# Mutating an antibody Fv against an aromatic ring hydroxylase

Target, an aromatic ring hydroxylase from Archangiaceae: MSVRESIADLVARYAWAYDTRDWDALIACFTPDASLTLRVTGGDLVGPFRGHAEIMRLMRDSAAAQDDRRRHVCTNLVVDLSGPGAATARSYLTLISVRDGRLDVLSTGTYTDEVVQAGESWRLRSRHIELDLPSDGRRPR

Starting Fv, with VH and VL each numbered sequentially: VH: QVQLQESGPGLVAPSQSLSITCTVSGFSLTYYAVNWVRQPPGKGLEWLGMIKSSGKTYYNSALKSRLSISKDNSKSQVFLKMNSLHTDDTARYYCARDNFLMMRYWGQGTTLTVSS VL: DIVLTQSPASLSASVGETVTITCRASGNAYSSIAWYQQKQGKSPQLLVYYANKLVDGVPSRFSGSGSGTQYSLKINSLQPEDFGSYYCQHRPGYSITFGGGTKLEIK

Predicted structure:
Amino acid sequence: MSVRESIADLVARYAWAYDTRDWDALIACFTPDASLTLRVTGGDLVGPFRGHAEIMRLMRDSAAAQDDRRRHVCTNLVVDLSGPGAATARSYLTLISVRDGRLDVLSTGTYTDEVVQAGESWRLRSRHIELDLPSDGRRPR
Amino acid sequence: QVQLQESGPGLVAPSQSLSITCTVSGFSLTYYAVNWVRQPPGKGLEWLGMIKSSGKTYYNSALKSRLSISKDNSKSQVFLKMNSLHTDDTARYYCARDNFLMMRYWGQGTTLTVSS
Amino acid sequence: DIVLTQSPASLSASVGETVTITCRASGNAYSSIAWYQQKQGKSPQLLVYYANKLVDGVPSRFSGSGSGTQYSLKINSLQPEDFGSYYCQHRPGYSITFGGGTKLEIK
Repeated sequence: MSVRESIADLVARYAWAYDTRDWDALIACFTPDASLTLRVTGGDLVGPFRGHAEIMRLMRDSAAAQDDRRRHVCTNLVVDLSGPGAATARSYLTLISVRDGRLDVLSTGTYTDEVVQAGESWRLRSRHIELDLPSDGRRPR
Repeated sequence: QVQLQESGPGLVAPSQSLSITCTVSGFSLTYYAVNWVRQPPGKGLEWLGMIKSSGKTYYNSALKSRLSISKDNSKSQVFLKMNSLHTDDTARYYCARDNFLMMRYWGQGTTLTVSS
Repeated sequence: DIVLTQSPASLSASVGETVTITCRASGNAYSSIAWYQQKQGKSPQLLVYYANKLVDGVPSRFSGSGSGTQYSLKINSLQPEDFGSYYCQHRPGYSITFGGGTKLEIK
């Protein structure tokens, strides 16, 4: 499997793990010292959340507050190698929500990732989530 | 500029109902949650509830039976209703915007007095 | 719901001193703790979220720490403008509680 294919799989495994609440799979996407930041464009930077404990607490809290079925659809992956076993990955996020029989695009955004190789697998050393709209809910109608 | 402003009746008799309006500007209620918090004179802060951008509501469990939060997105207004008022509901009532882990922007608050 | 107990309820200190305010949770708060400052006659102002994340624009003399059931707000080199009340808050998603508050008076 090429480096790009492995990083594409990592980005997909993150989304799959969160959407299915597979917390063991999600924590495995991160290095032990990883960091996570996020911002709604034009707003405050949130984070950094550092290490497995802080990141996973954020993920569990966020999922517990959500009462919809979500799909994190990741596309437009660009991988730039930055050294041996290191790369930057950028991708688009389309966040889709199903609630009460209704399907909505909840938000769009980008992931900017630092990824590192650990053995045969790749892991996120850092992820920045830039959202075009808050992920709190969908536009009511 | 993000702004929130509360307006209410000021004075209400016991056993009556309260309605307070939070008018927001500089952001859309279709994207942001709003919280209600009160503070009795000389006392601490008490969270009352929130309404999410989706319209989903959550309430302080001790007060849930008396509270209702709603909104009108087109008017940029959030409404707090409270039934069966007591004199100890006398407080300053705030609305505040929630933005992912942050309750950063607050209104100036409006004082409600429940007369005896 | 988790109950938050702040201590001390009131505190007097001189300019330049370092003070620490504590917030004890009745159960594991998992670092979902925020700290607010409220100056007399004003709305609360967020200082710290998620136990130790400082809000942009808040002076670096403020810091939050803690885990589990024990959390603290520390103010290094106390300034006259730091006078007021401080509240901790637990926010595990869509349920929010506040501590009882700590009144900080400058000598």

All structures and effects described here were predicted, and none was measured.

## VH T30Y + Y32D and VL Y49N + Y50W

VH T30Y + Y32D and VL Y49N + Y50W sharply reduced predicted binding against the starting design, the initial reference. Originally, VH T30 and Y32 lay against target P140 and P134. VL Y49 touched target V46 and hydrogen-bonded to the G47 backbone, while VL Y50 covered F49 and L58 and hydrogen-bonded to D61. The mutant could not be placed reliably on the target, and no single mutation could be blamed.

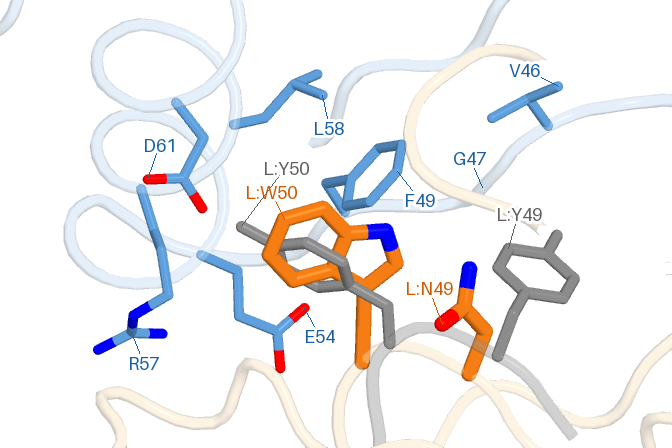
VL Y50W + Y49N near target V46, G47, F49, L58 and D61, with old side chains gray, new ones orange and target residues blue. These views use one predicted model apiece and draw its polar contacts as dashes; the text follows the consensus of the predictions, so the two can differ.

## VL K53Y

With VL K53Y alone, predicted affinity was far lower. This CDR-L2 lysine had rested against target F49, hydrogen-bonded to the P48 backbone and formed a salt bridge with E54. The mutant's position was uncertain, but a bulky, neutral ring probably could not replace a slender chain with a charged tip.

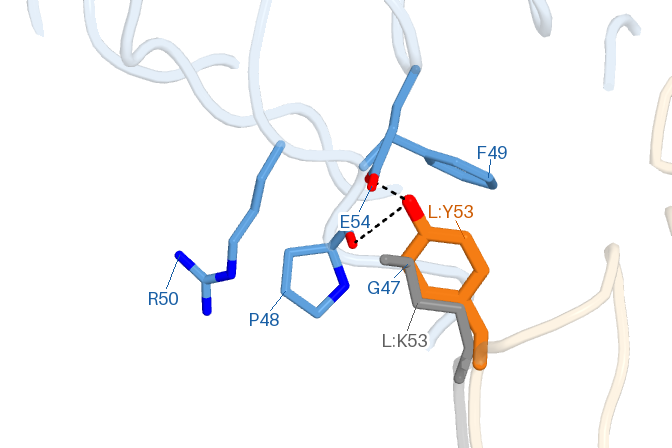
VL K53Y beside target P48, F49 and E54.

## VH Y31L + N99Y

VH Y31L + N99Y greatly improved predicted binding, and this mutant became the reference. In CDR-H1, leucine kept the tyrosine's nonpolar contacts with target L133 and P134 but gave up R139. In CDR-H3, the asparagine had had no stable partner, whereas the new tyrosine nestled among target V40, G43, D44 and V46 and hydrogen-bonded to the V40 and D44 backbones.

The binder also shifted, bringing VH T30 to target R138, VH F100 to R39 and VH K52 into a salt bridge with D67. The added tyrosine contacts were a plausible source of the gain, although this pair did not separate the mutations.

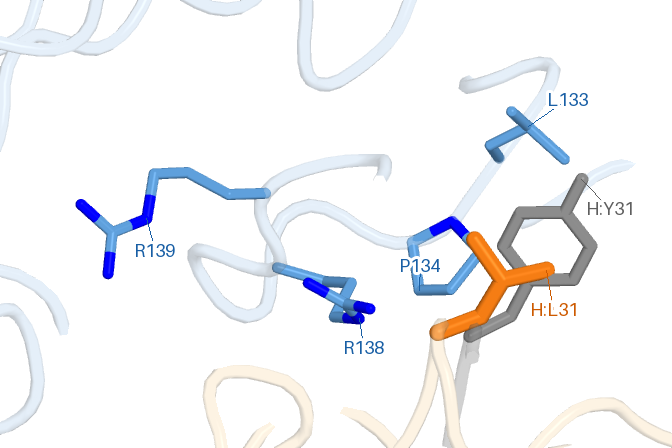
VH Y31L beside target L133, P134, R138 and R139.

## VH Y32L and VL D56H

Combining VH Y32L with VL D56H made the Fv much less likely to bind, by the model. Leucine still touched target P134, and histidine removed a negative charge near target D44 without finding a partner. However, the binder moved, separating VH T30, K52 and S53 from target R138, D67 and D136, respectively. That rearrangement may have outweighed any relief of charge repulsion.

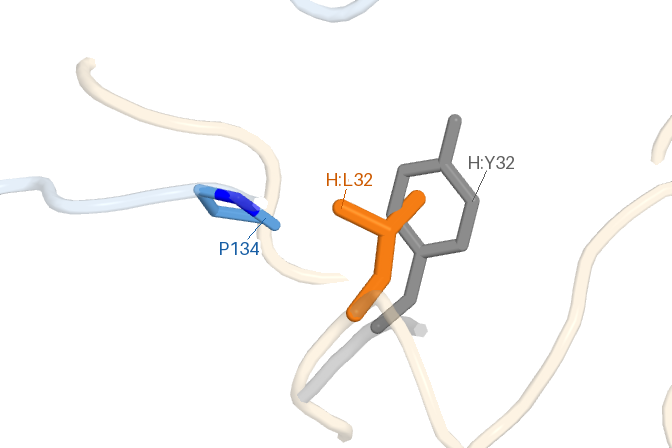
VH Y32L at target P134, with the old binder superimposed on the new pose.

## VH R104N

VH R104N left predicted binding essentially unchanged, and the reference kept its arginine. The CDR-H3 salt bridge to target D44 disappeared, as did a few contacts elsewhere, including the VH K52 bridge to target D67. These charge pairs apparently contributed little, as often happens when water competes for the charged groups.

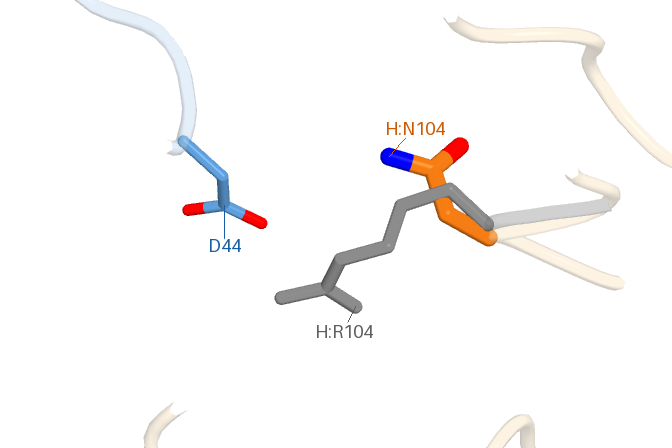
VH R104N near target D44.

## VH T30I + Y32W and VL Y30G + K53P

Predicted affinity was much lower for VH T30I + Y32W and VL Y30G + K53P. Tryptophan reached target V40 as well as P134, but VH I30 and VL G30 only grazed their predecessors' partners, R138 and R57. Proline at VL 53 retained contact with target G47 while losing P48, F49 and E54. The decline fitted a need for that lysine, though the other mutations may have contributed.

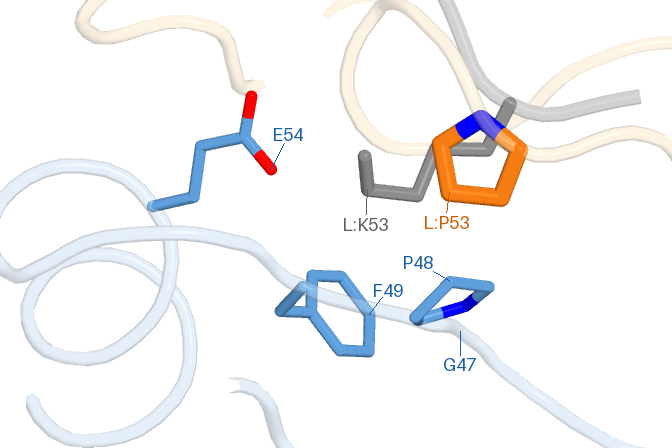
VL K53P near target G47, P48, F49 and E54.

## VL Y94N

Predicted affinity was higher with VL Y94N, which was carried forward into a new reference. The CDR-L3 tyrosine had touched target A64 and A65 and hydrogen-bonded to the backbone from A65 to D67. Asparagine kept only the contact and backbone bond with A65.

Elsewhere, VH T30 moved from target R138 to P140, VH K52 lost its bridge to D67, and VH S53 lost a backbone bond to D136. These contacts did not explain the gain, though a compact polar side chain may fit the end of this target helix more comfortably.

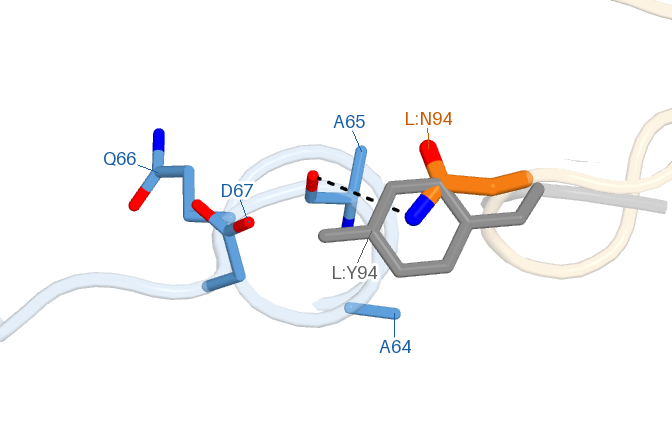
VL Y94N beside target A64, A65, Q66 and D67.

## VL Y50F + G93L

VL Y50F + G93L caused a large drop in predicted binding. Phenylalanine still covered target F49, R57 and L58 but lacked the hydroxyl that had bonded to D61. Leucine pressed against target A65, which glycine had only skimmed. Neighboring contacts were reshuffled, with VH L101 trading target D61 for F49. The missing hydrogen bond, crowding by leucine, or both could have been responsible.

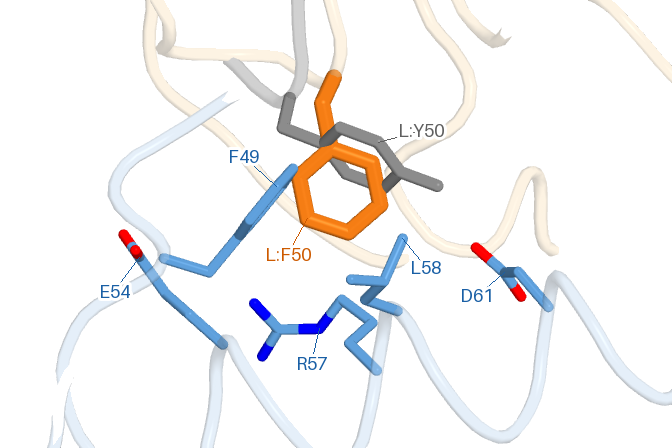
VL Y50F among target F49, R57, L58 and D61.

## VH Y99V

The VH Y99V mutant was less likely to bind, by the model. Valine kept none of the tyrosine's hold on target V40, G43, D44 and V46, and VH L101 lost contact with target A65. Like the original asparagine, valine was presumably too short to reach this strand and loop. This single mutation showed that the tyrosine mattered in its own right.

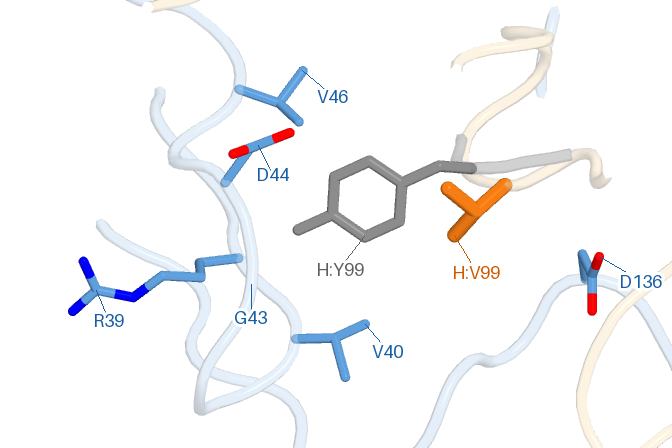
VH Y99V near target V40, G43, D44 and V46.

## VL K53R

Even the conservative VL K53R reduced predicted binding. Arginine preserved the salt bridge with target E54 and the bond to the P48 backbone, but it leaned on P48 instead of F49 and brought its charge close to target R50. Together with the tyrosine and proline results, this suggested that the site needed lysine's shape as well as its charge.

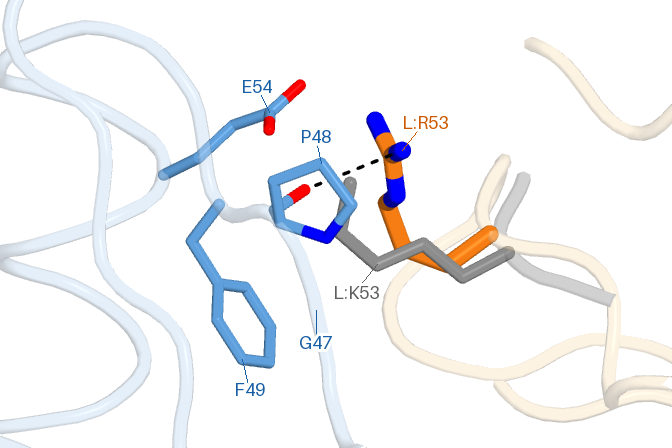
VL K53R beside target P48, F49 and E54.

## VH S54P and VL S32N + N52D + D56S

Predicted affinity stayed about level with VH S54P and VL S32N + N52D + D56S, so none was retained. Proline replaced a hydrogen bond to target R99 with simple contact, and VL N32 preserved the bond to target D61. VL D56S removed a like charge near target D44, while VL N52D introduced one near E54. The effects may have been small or may have canceled.

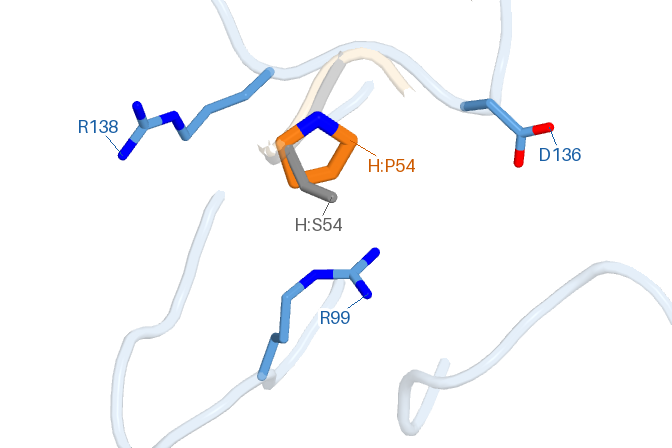
VH S54P near target R99, D136 and R138.

## VH F100H + L101Q and VL Y49F + N94T

VH F100H + L101Q and VL Y49F + N94T gave a far lower predicted affinity. VH F100 had spanned target L38, R39, V40, V46 and L131, whereas histidine reached only L38. Glutamine lost the leucine's contact with target A65 and merely brushed D61.

VL F49 and T94 lacked their predecessors' hydrogen bonds to the target G47 and A65 backbones, and VH Y99 let go of G43 and D44. Putting a polar residue on a largely hydrophobic patch was a likely cost, but its share could not be isolated.

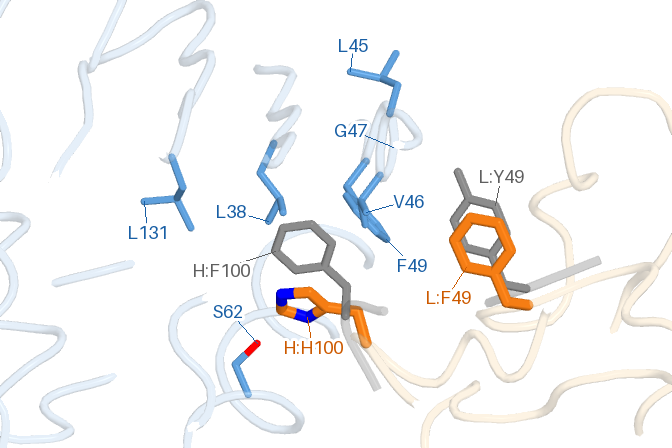
VH F100H and VL Y49F near target L38, V46, G47 and L131.

## VL S31G

VL S31G made no appreciable difference to predicted binding and was not adopted. The CDR-L1 serine had had no persistent partner. Glycine came lightly against target R57 while VL Y30 lost its contact there, suggesting a tolerant edge of the interface.

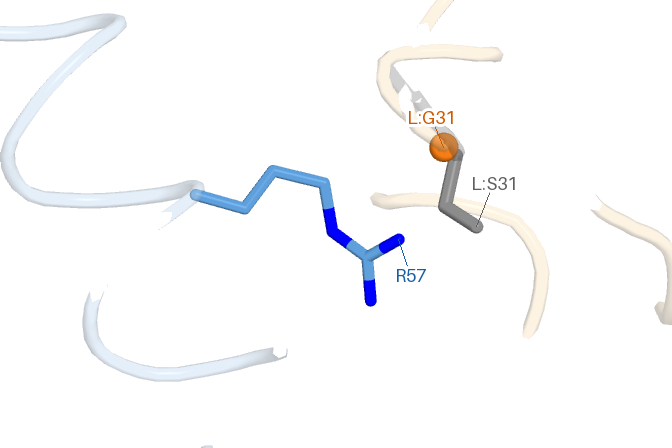
VL S31G near target R57.

## VH S53R and VL S32R

With VH S53R and VL S32R, predicted binding fell steeply. The VH serine had hydrogen-bonded to the target D136 and R138 backbones, whereas arginine lay against L106, close to R70. The VL arginine turned a hydrogen bond with target D61 into a salt bridge but also approached R57.

The binder shifted and lost contacts with target P140, A65 and R57. Added bulk and repulsion from the target's arginines probably outweighed the new bridge.

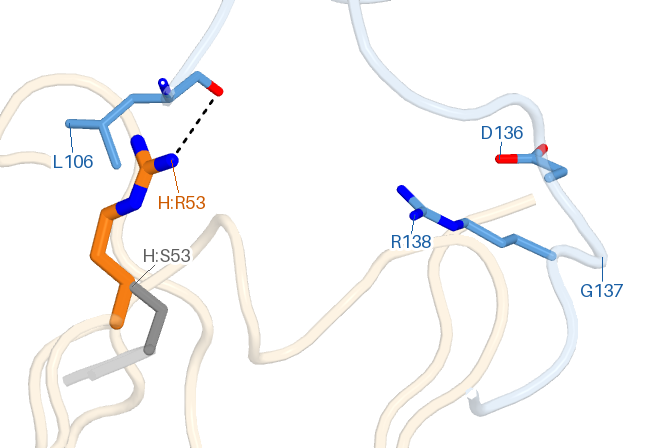
VH S53R near target L106, D136, G137 and R138.

## VH A33S + S53A + K56R and VL S31G

VH A33S + S53A + K56R and VL S31G improved predicted binding, making this mutant the reference. VH S33 gained a hydrogen bond to target D136, which alanine's side chain could not form. VH A53 gave up the serine's backbone bonds and sat lightly against that same loop. VH R56 lay against target D67 and formed a salt bridge, where lysine had made only glancing contact.

VL G31 had no stable partner and had been neutral alone. The gain therefore probably came from VH, though no individual mutation could be credited.

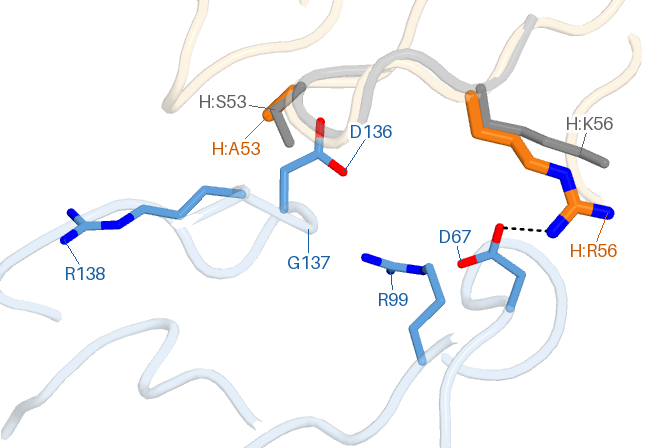
VH S53A + K56R near target D67, R99, D136, G137 and R138.

## What the predictions favored against this target

The best design carried VH Y31L + A33S + S53A + K56R + N99Y and VL S31G + Y94N. Its interface was modeled with confidence, and its predicted affinity was far higher than the starting design's.

Final sequence: VH: QVQLQESGPGLVAPSQSLSITCTVSGFSLTLYSVNWVRQPPGKGLEWLGMIKASGRTYYNSALKSRLSISKDNSKSQVFLKMNSLHTDDTARYYCARDYFLMMRYWGQGTTLTVSS VL: DIVLTQSPASLSASVGETVTITCRASGNAYGSIAWYQQKQGKSPQLLVYYANKLVDGVPSRFSGSGSGTQYSLKINSLQPEDFGSYYCQHRPGNSITFGGGTKLEIK

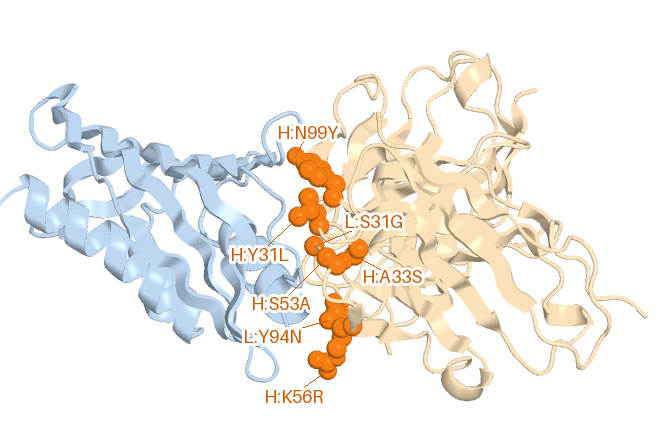
The whole final complex, with the target pale blue, the binder pale orange and side chains that differ from the start as orange spheres.

Single mutations gave the clearest guidance. The predictions favored tyrosine at VH 99 to reach target V40 through V46, lysine at VL 53 to touch F49 while pairing with E54, and asparagine over tyrosine at VL 94 beside A65. The side chains of VH R104 and VL S31 mattered little.

Combined mutations gave more tentative support to hydrophobic VH F100 and L101, to VH Y32 against target P134, and to VL Y49 and Y50, whose hydroxyls could bond to G47 and D61. The predictions also favored a set with a small hydrogen-bond donor at VH 33 for target D136 and arginine at VH 56 for D67.

They argued against shortening VH Y99, replacing VL K53, making the CDR-H3 hydrophobic residues polar, or placing arginines close to the target's own, even where a salt bridge was on offer.